The target is an HTH cro/C1-type domain-containing protein, possibly just one domain of it: MFVKPNAFMLLREERLKQRLTQRELAKKMGFNSPQRLANIEYGHGNLTLENALIAAKALNVSSSLFISDKVKQYV

The starting binder is a nanobody (VHH) of 123 residues: QVQLVESGGGLVQAGGSLRLSCTASGRTSSLKYVAWFRQAPGKERDRVSAIYLPKNAGWYHDSVKGRFTISRDNAKNTVYLQMNSLKPEDTAVYYCAATTSGDWLRESKYQYWGQGTQVTVSS

Structure prediction before any mutation:
């Protein structure tokens, strides 16, 4: 399983689609600070597999939004 | 300041391909995102694709996913939109826009805009 290279963009898109503030989602994700989520959404640092799974659970969406479970097949 | 110039638009038959270019000049080092928007007659302008420049991470609207590819040539200060399997519904004026903001979703955060290039897809 791999976090998609653009998962941080998809995270921001989904949060805004659900009309959640960064503070509200950070709280749902168990973060002590909305700044930690803001840094992730702005592309600073990496969205880890652990945080991608936490985000999917907090947003009540499939983890497949952020994570690819397919190995690239050789043609 | 930053100037953006689009090129590569034109008339193409359905099923065809075009590559749009957006060349940036001026003080470009602080840009974080470049996006392509499009506006069809009588419709609101929509974000089609965006690229996060520091990591070359691309995003696509569902209506173009799998058909369009956004990419960057840093040496030429140019962002491309490769448009394959074009449909009449893709007919629009395409604009490139750029922002220094992390808020790549909001059109109002895009500070710099090209003049637009027409793409027409005939059936």
């Amino acid at each position: 399983m791999f976090v998609k290279p653009n998962a941080f963009m998809l995270l921001r898109e989904e949060r805004l689609k659900q009309r959640l503030t960064q503070r509200e989602l950070a709280k749902k994700m168990g973060f002590n600070s909305p700044q930690r989520l803001a840094n992730i959404e702005y592309g600073h640092g990496n969205l880890t597999l652990e945080n991608a799974l936490i985000a999917a659970k907090a947003l009540n969406v499939s983890s497949s939004l952020f994570i690819s479970d397919k190995v690239k097949q050789y043609v | 300041q930053v100037q953006l110039v689009e090129s590569g638009g034109g008339l193409v038959q359905a099923g065809g391909s075009l590559r749009l270019s957006c060349t940036a000049s001026g003080r470009t080092s602080s840009l974080k995102y470049v996006a392509w928007f499009r506006q069809a007659p009588g419709k609101e302008r929509d974000r089609v694709s965006a690229i996060y420049l520091p990591k070359n991470a691309g995003w696509y609207h569902d209506s173009v996913k799998g058909r369009f590819t956004i990419s960057r040539d840093n040496a030429k200060n140019t962002v491309y939109l490769q448009m394959n399997s074009l449909k009449p519904e893709d007919t629009a004026v395409y604009y490139c826009a750029a922002t220094t903001s992390g808020d790549w979703l909001r059109e109002s955060k895009y500070q710099y805009w090209g003049q637009g290039t027409q793409v027409t897809v005939s059936s």

The site combines the target's helical residues F8, M9, L10, R12, E13, L16 and Y42 with its loop residues P5, N6 and G43 to N46. Numbering is sequential along each chain and follows no antibody scheme. All structures and binding changes here are computed predictions, unconfirmed by measurement.

At the start, Y33 in the binder's CDR1 lies against the target's M9. In CDR2, Y52 and A57 flank the target's F8, while K55, G58 and W59 hydrogen-bond to its G43, N6 and E13, respectively. In CDR3, D103 forms a salt bridge with the target's R12, W104 touches its M9, and L105 rests on its R12 and E13. Each mutant is made from the best design so far, the incumbent, and compared with it.

The Y52L/A57G mutant is predicted to perform far worse than the incumbent. Originally, Y52 covers the target's F8 and G43, and A57 meets its N6 and F8. The mutant cannot be placed reliably, so there are no new contacts to read. Shrinking both side chains may leave F8 poorly covered, but their effects cannot be separated.

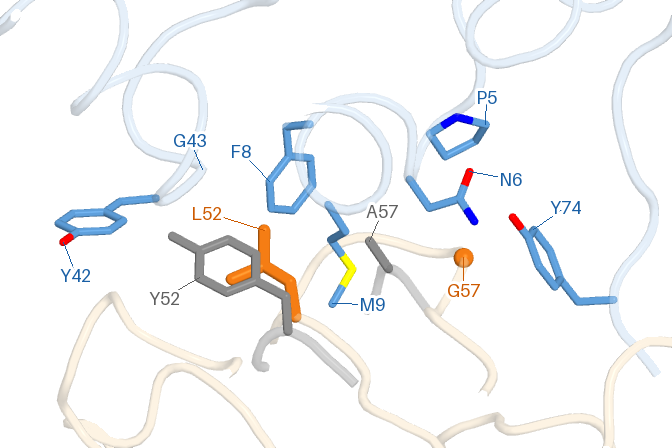
Y52L/A57G near the target's N6, F8 and G43, with old side chains in gray, new ones in orange and target residues in blue. Each close-up shows one of several predicted models, with close polar atoms joined by dashes; some don't hold up in repeat predictions, and the text doesn't count them.

In the model, G102A in CDR3 appears to boost binding. Glycine only grazes the target's R12 and Y42, whereas alanine settles against Y42. The methyl group probably fills a small gap beside the ring, and may also steady the loop. G102A joins the incumbent.

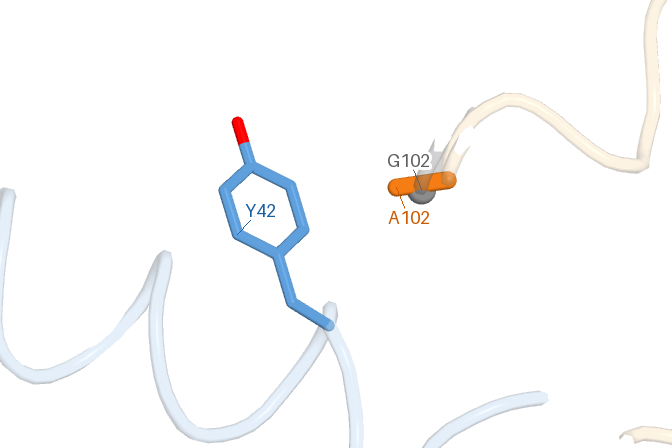
G102A beside the target's Y42.

For Y33R/G58P, the predicted outcome is a loss of affinity. Position 33 trades packing on the target's M9 for a hydrogen bond to the backbone of its Y42, while the binder's Y52 loses its own bond to that backbone. Proline keeps the main-chain bond to the target's N6, and the binder's W104 gains contact with R12. Uncovering the methionine is a plausible cost, although proline may contribute too.

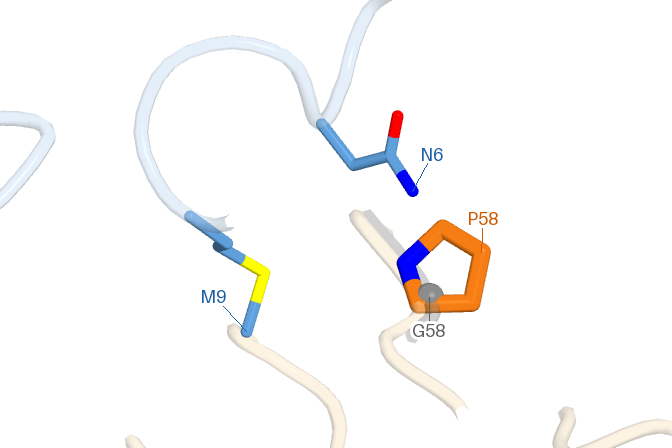
G58P with the target's N6 and M9.

After Y33F, the computed affinity is lower. Phenylalanine still lies against the target's M9, but CDR2 loosens: Y52 and K55 lose hydrogen bonds to the target's backbone at Y42 and G45, and A57 leaves its F8. Only a hydroxyl has gone, which suggests that it helps position the neighboring loop.

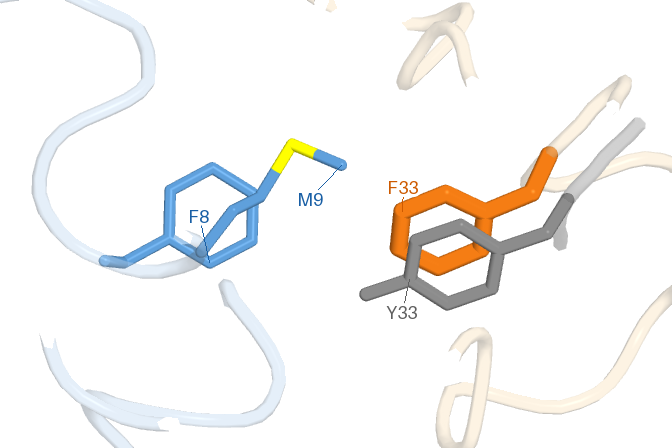
Y33F near the target's F8 and M9.

Y52F/G58R is expected to strengthen binding. Phenylalanine keeps the packing on the target's F8 and G43, though it gives up the hydrogen bond to the Y42 backbone. Arginine preserves the main-chain bond to the target's N6 and adds contact with its V75. The hydroxyl at 52 therefore seems dispensable, but neither substitution can take the credit alone. Both are carried forward.

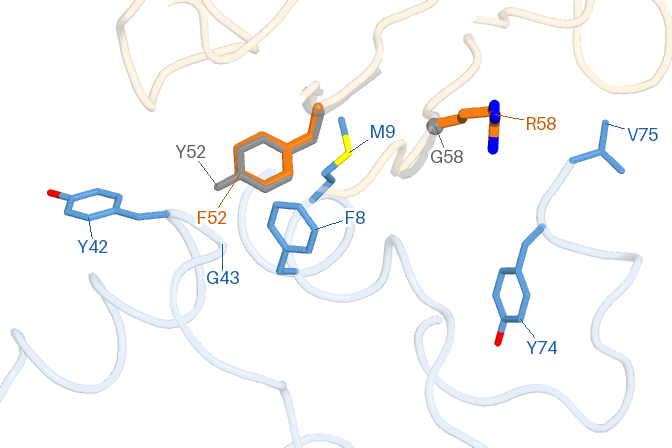
Y52F/G58R with the target's F8, Y42, G43 and V75.

The K32I/W104F mutant performs worse than the incumbent in the prediction. In CDR1, lysine only brushes the target's H44, whereas isoleucine rests on its Y42. Phenylalanine at 104 keeps the target's M9 and reaches R12; that arginine also gains a backbone bond from the binder's A102 but loses contact with L105. The contacts do not clearly explain the loss.

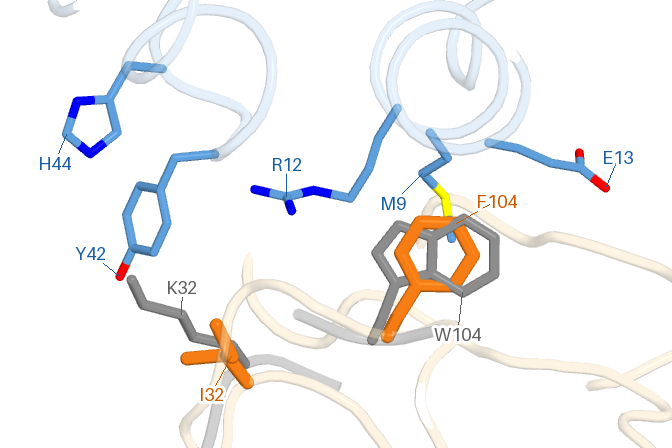
K32I/W104F with the target's M9, R12, Y42 and H44.

A50Q in CDR2 appears, computationally, to compromise binding severely. Alanine sits just at the edge of the target's M9, and with glutamine no trustworthy complex emerges. A residue that makes little contact may still have little room, and a longer, polar side chain probably crowds this spot.

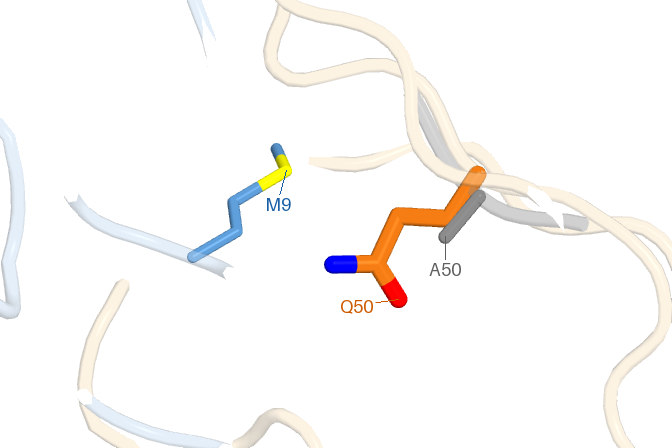
A50Q beside the target's M9.

For A57P/D103G, the prediction is a large loss of affinity. Proline keeps the target's N6 and F8 and adds P5, but the binder's K55 loses its bonds to the backbone of the target's G43 and G45. Glycine at 103 gives up the salt bridge and nearly all contact with the target's R12. A distorted CDR2, the missing charge, or both could be responsible.

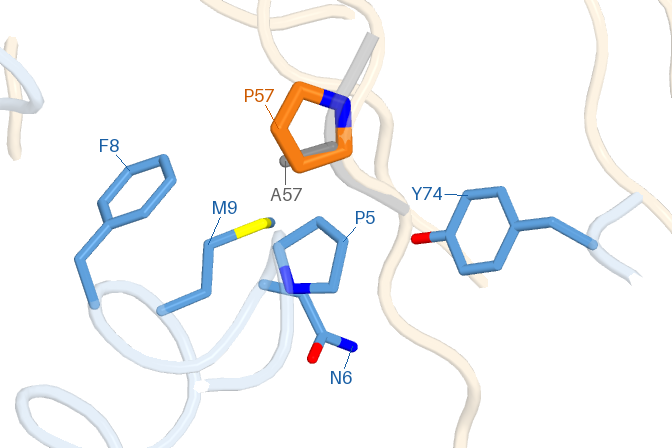
A57P near the target's P5, N6 and F8.

After A50K, the modelled affinity is much lower. Lysine reaches past the target's M9 to form a salt bridge with its E13, as does the binder's framework residue R47. Meanwhile, the binder's Y33 loses M9 and W59 loses its hydrogen bond to E13. As with glutamine, the likely problem is bulk: the new charge pairs seem unable to repay the disruption around them.

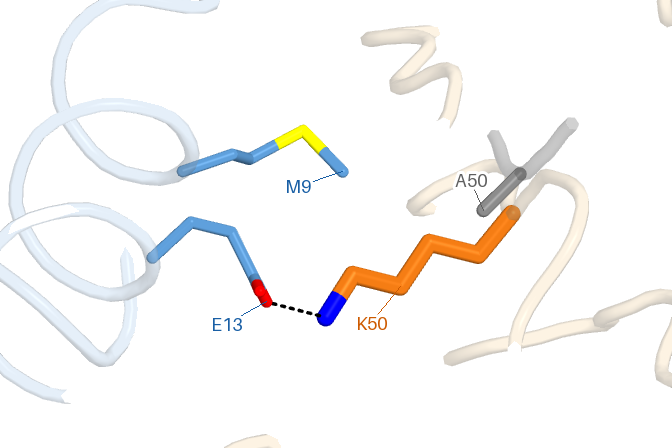
A50K with the target's M9 and E13.

W59Y/A102S is predicted to weaken binding. Tyrosine retains tryptophan's packing on the target's M9 and E13 and its hydrogen bond to E13, and also touches L10. Serine, like alanine, rests on the target's Y42. The contacts offer no clear explanation; the smaller ring at 59 or the added polarity at 102 might be the cost.

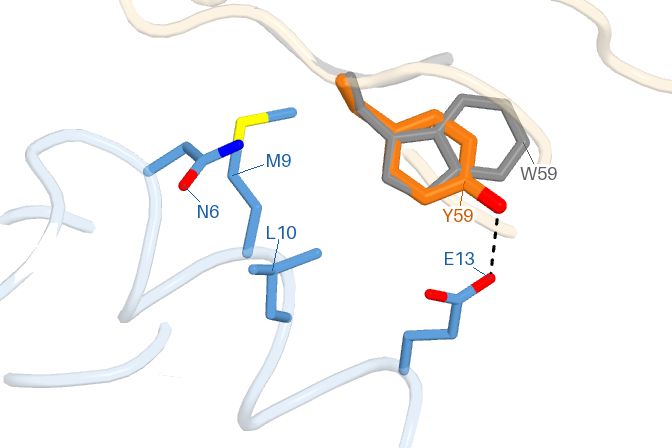
W59Y with the target's M9, L10 and E13.

Against the target, the A57W mutant is computed to perform far worse than the incumbent. Alanine fits against the target's N6 and F8, whereas tryptophan yields no dependable binding geometry. This substitution comes alone, so the loss belongs to position 57, where an indole is probably too large.

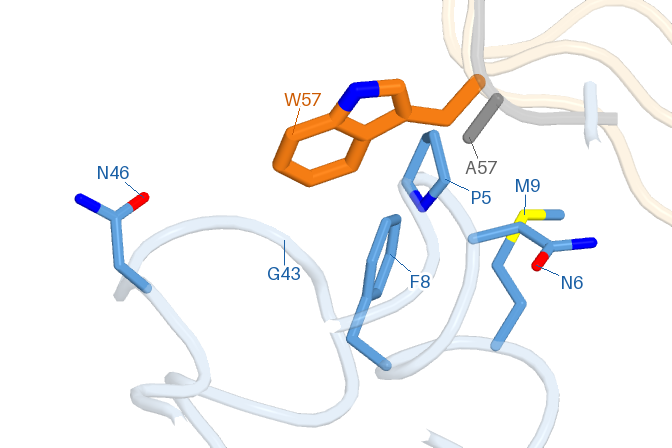
A57W near the target's N6 and F8.

L105H appears about neutral for predicted binding. In the incumbent, leucine spans the target's R12, E13 and L16; histidine keeps R12 and E13 only. The binder's W59 loses its hold on M9 and E13, while its R47 pairs with E13, A102 touches R12, and W104 bonds to the M9 backbone. These changes may roughly cancel, and the incumbent keeps leucine.

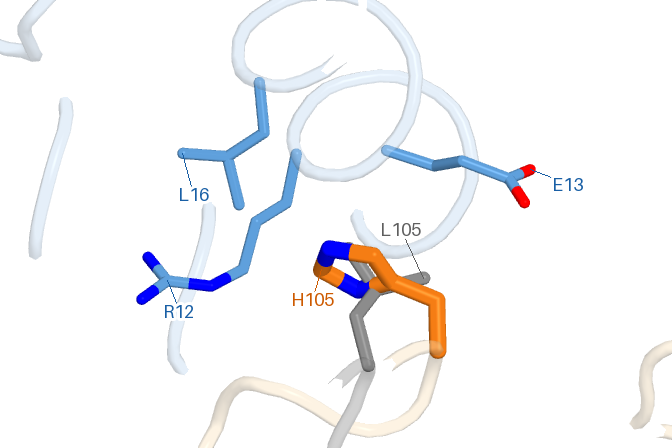
L105H with the target's R12, E13 and L16.

The predicted result of F52L/L105M is a steep loss of affinity. Methionine preserves the contacts with the target's R12, E13 and L16, but leucine at 52 holds only its F8 and lets go of G43. The binder's Y33 and K55 also lose the target's M9 and G45, respectively, although its D62 gains a salt bridge to the target's K17. The missing ring is the likelier cause, though this pair cannot prove it.

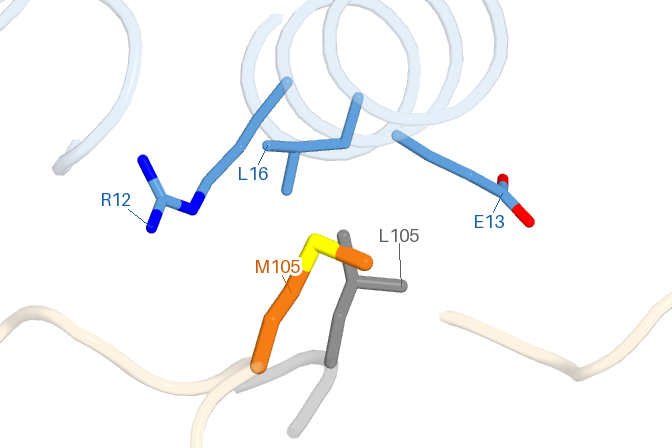
L105M with the target's R12, E13 and L16.

After A102D, the computed affinity is lower. Aspartate touches the target's Y42 just as alanine does, so the contacts alone do not explain the drop. Pressing a carboxylate against an aromatic ring probably costs hydration with little in return. A preference for a nonpolar group here would also fit the earlier serine mutant.

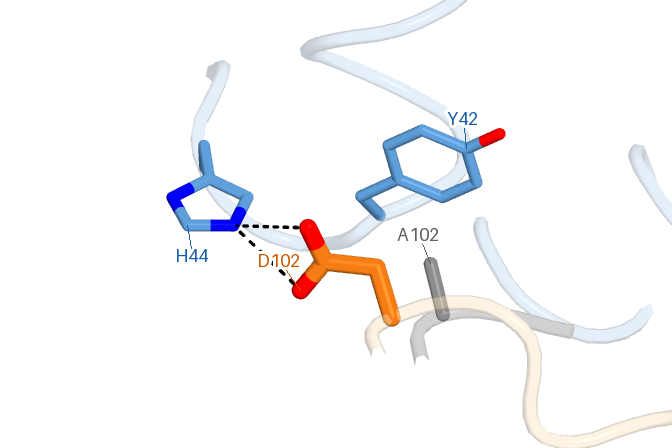
A102D near the target's Y42 and H44.

Y33Q is expected to weaken binding greatly. Glutamine scarcely reaches the target's M9, on which tyrosine rests, and a new contact between the binder's K55 and the target's G43 does not make up for it. A broad aromatic face seems to suit methionine better than a flexible polar chain does.

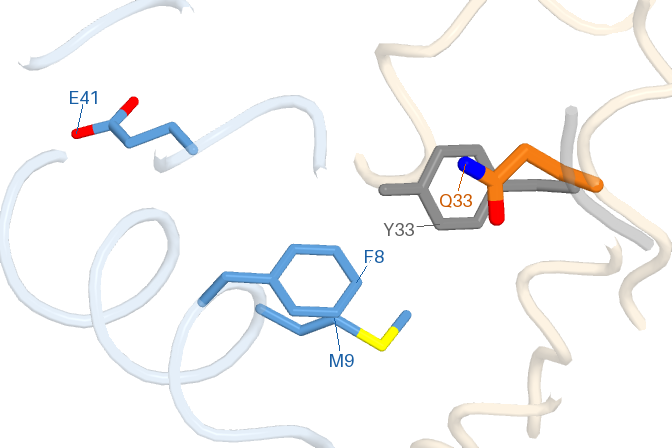
Y33Q near the target's F8, M9 and E41.

The F52T mutant is predicted to perform far worse than the incumbent. Threonine touches the target's M9 in place of F8 and G43, and the binder's K55 loses its bond to the G45 backbone. This single substitution supports what the leucine mutants suggest: position 52 seems to need a ring to span F8 and the adjacent target loop.

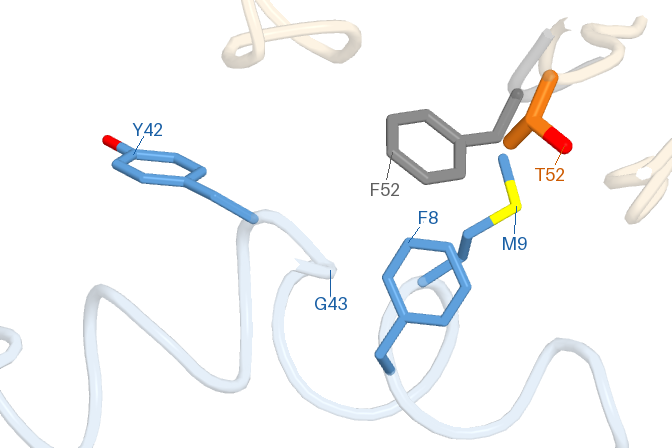
F52T with the target's F8, M9, Y42 and G43.

In the model, A57G/D103N appears to compromise binding badly. The methyl that meets the target's N6 and F8 is removed, along with the charge that pairs with its R12, and no reliable arrangement is found. Both mutants containing A57G fare very poorly, but each carries a second substitution, so glycine's own share remains uncertain.

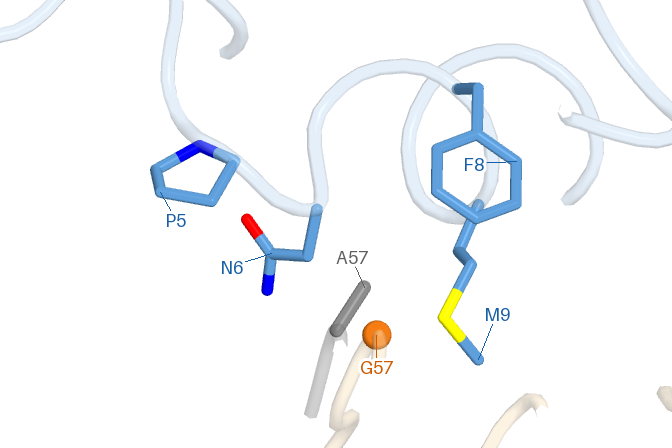
A57G near the target's P5, N6, F8 and M9.

For Y33F, now in the incumbent carrying F52 and R58, the predicted outcome is again a loss of affinity. The ring stays on the target's M9, and once more the binder's K55 loses its bond to the backbone of the target's G45. The repetition strengthens the inference that this hydroxyl has an indirect, structural role.

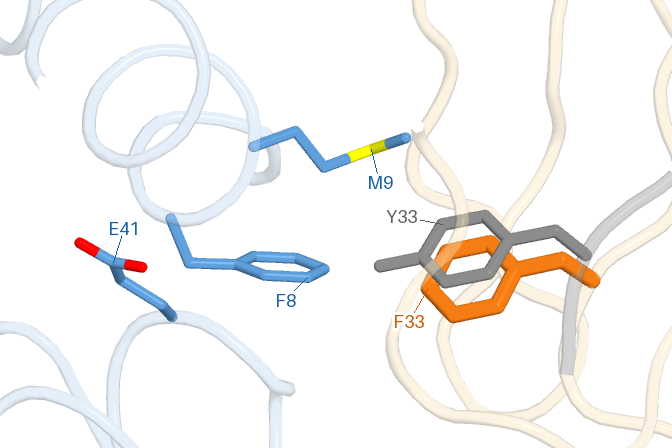
Y33F with the target's F8, M9 and E41.

After L105V, the modelled affinity is higher. Valine keeps leucine's contacts with the target's R12, E13 and L16. The binder's K32 now packs against and hydrogen-bonds to the target's Y42, and its R47 forms a salt bridge with E13; in exchange, W59 leaves M9 and D103 loses its salt bridge to R12. The shorter side chain may let the binder settle into a slightly different seat. L105V is kept.

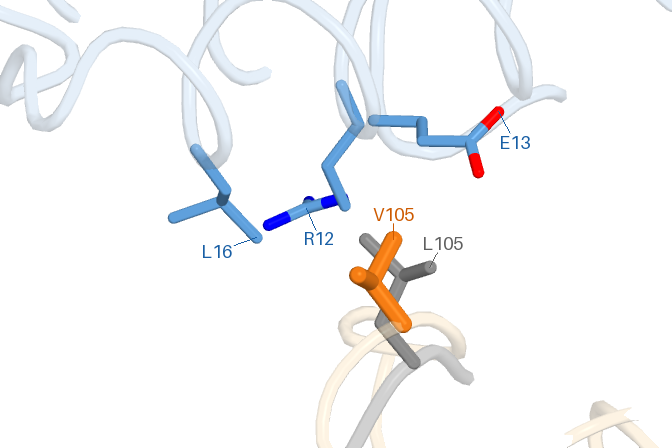
L105V with the target's R12, E13 and L16.

The best design overall carries Y52F/G58R/G102A/L105V, has a confidently modelled interface, and is predicted to bind far better than the start: QVQLVESGGGLVQAGGSLRLSCTASGRTSSLKYVAWFRQAPGKERDRVSAIFLPKNARWYHDSVKGRFTISRDNAKNTVYLQMNSLKPEDTAVYYCAATTSADWVRESKYQYWGQGTQVTVSS

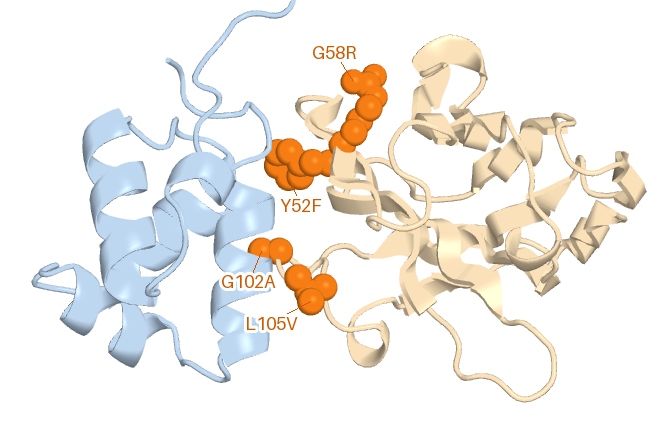
The whole final complex, with the target in pale blue, the binder in pale orange and the side chains that differ from the start as orange spheres.

The predictions favor a binder that covers the target's F8 and M9 with aromatic rings. Binder position 52 does best with phenylalanine spanning F8 and G43, and position 33 with tyrosine on M9, hydroxyl included. Alanine is favored at 50 and 57, where space seems tight. Around this core, the binder's K55 bonds to the backbone of the target's G43 and H44, and the main chain of R58 bonds to its N6.

Along the target's helix, the best model retains the binder's W59 on E13 and W104 on M9 and E13, though neither is replaced in isolation. The framework's R47 supplies a countercharge to E13, while the salt bridge from the binder's D103 to R12 seems not to be essential. Compact nonpolar side chains are favored in CDR3: valine at 105 against the target's R12, E13 and L16, and alanine at 102 against its Y42, which the binder's K32 also engages.

The predictions argue against removing the ring at 33 or 52, adding bulk at 50 or 57, and placing a negative charge at 102. They also caution against valuing a new salt bridge when it comes at the expense of the packing around the target's F8 and M9.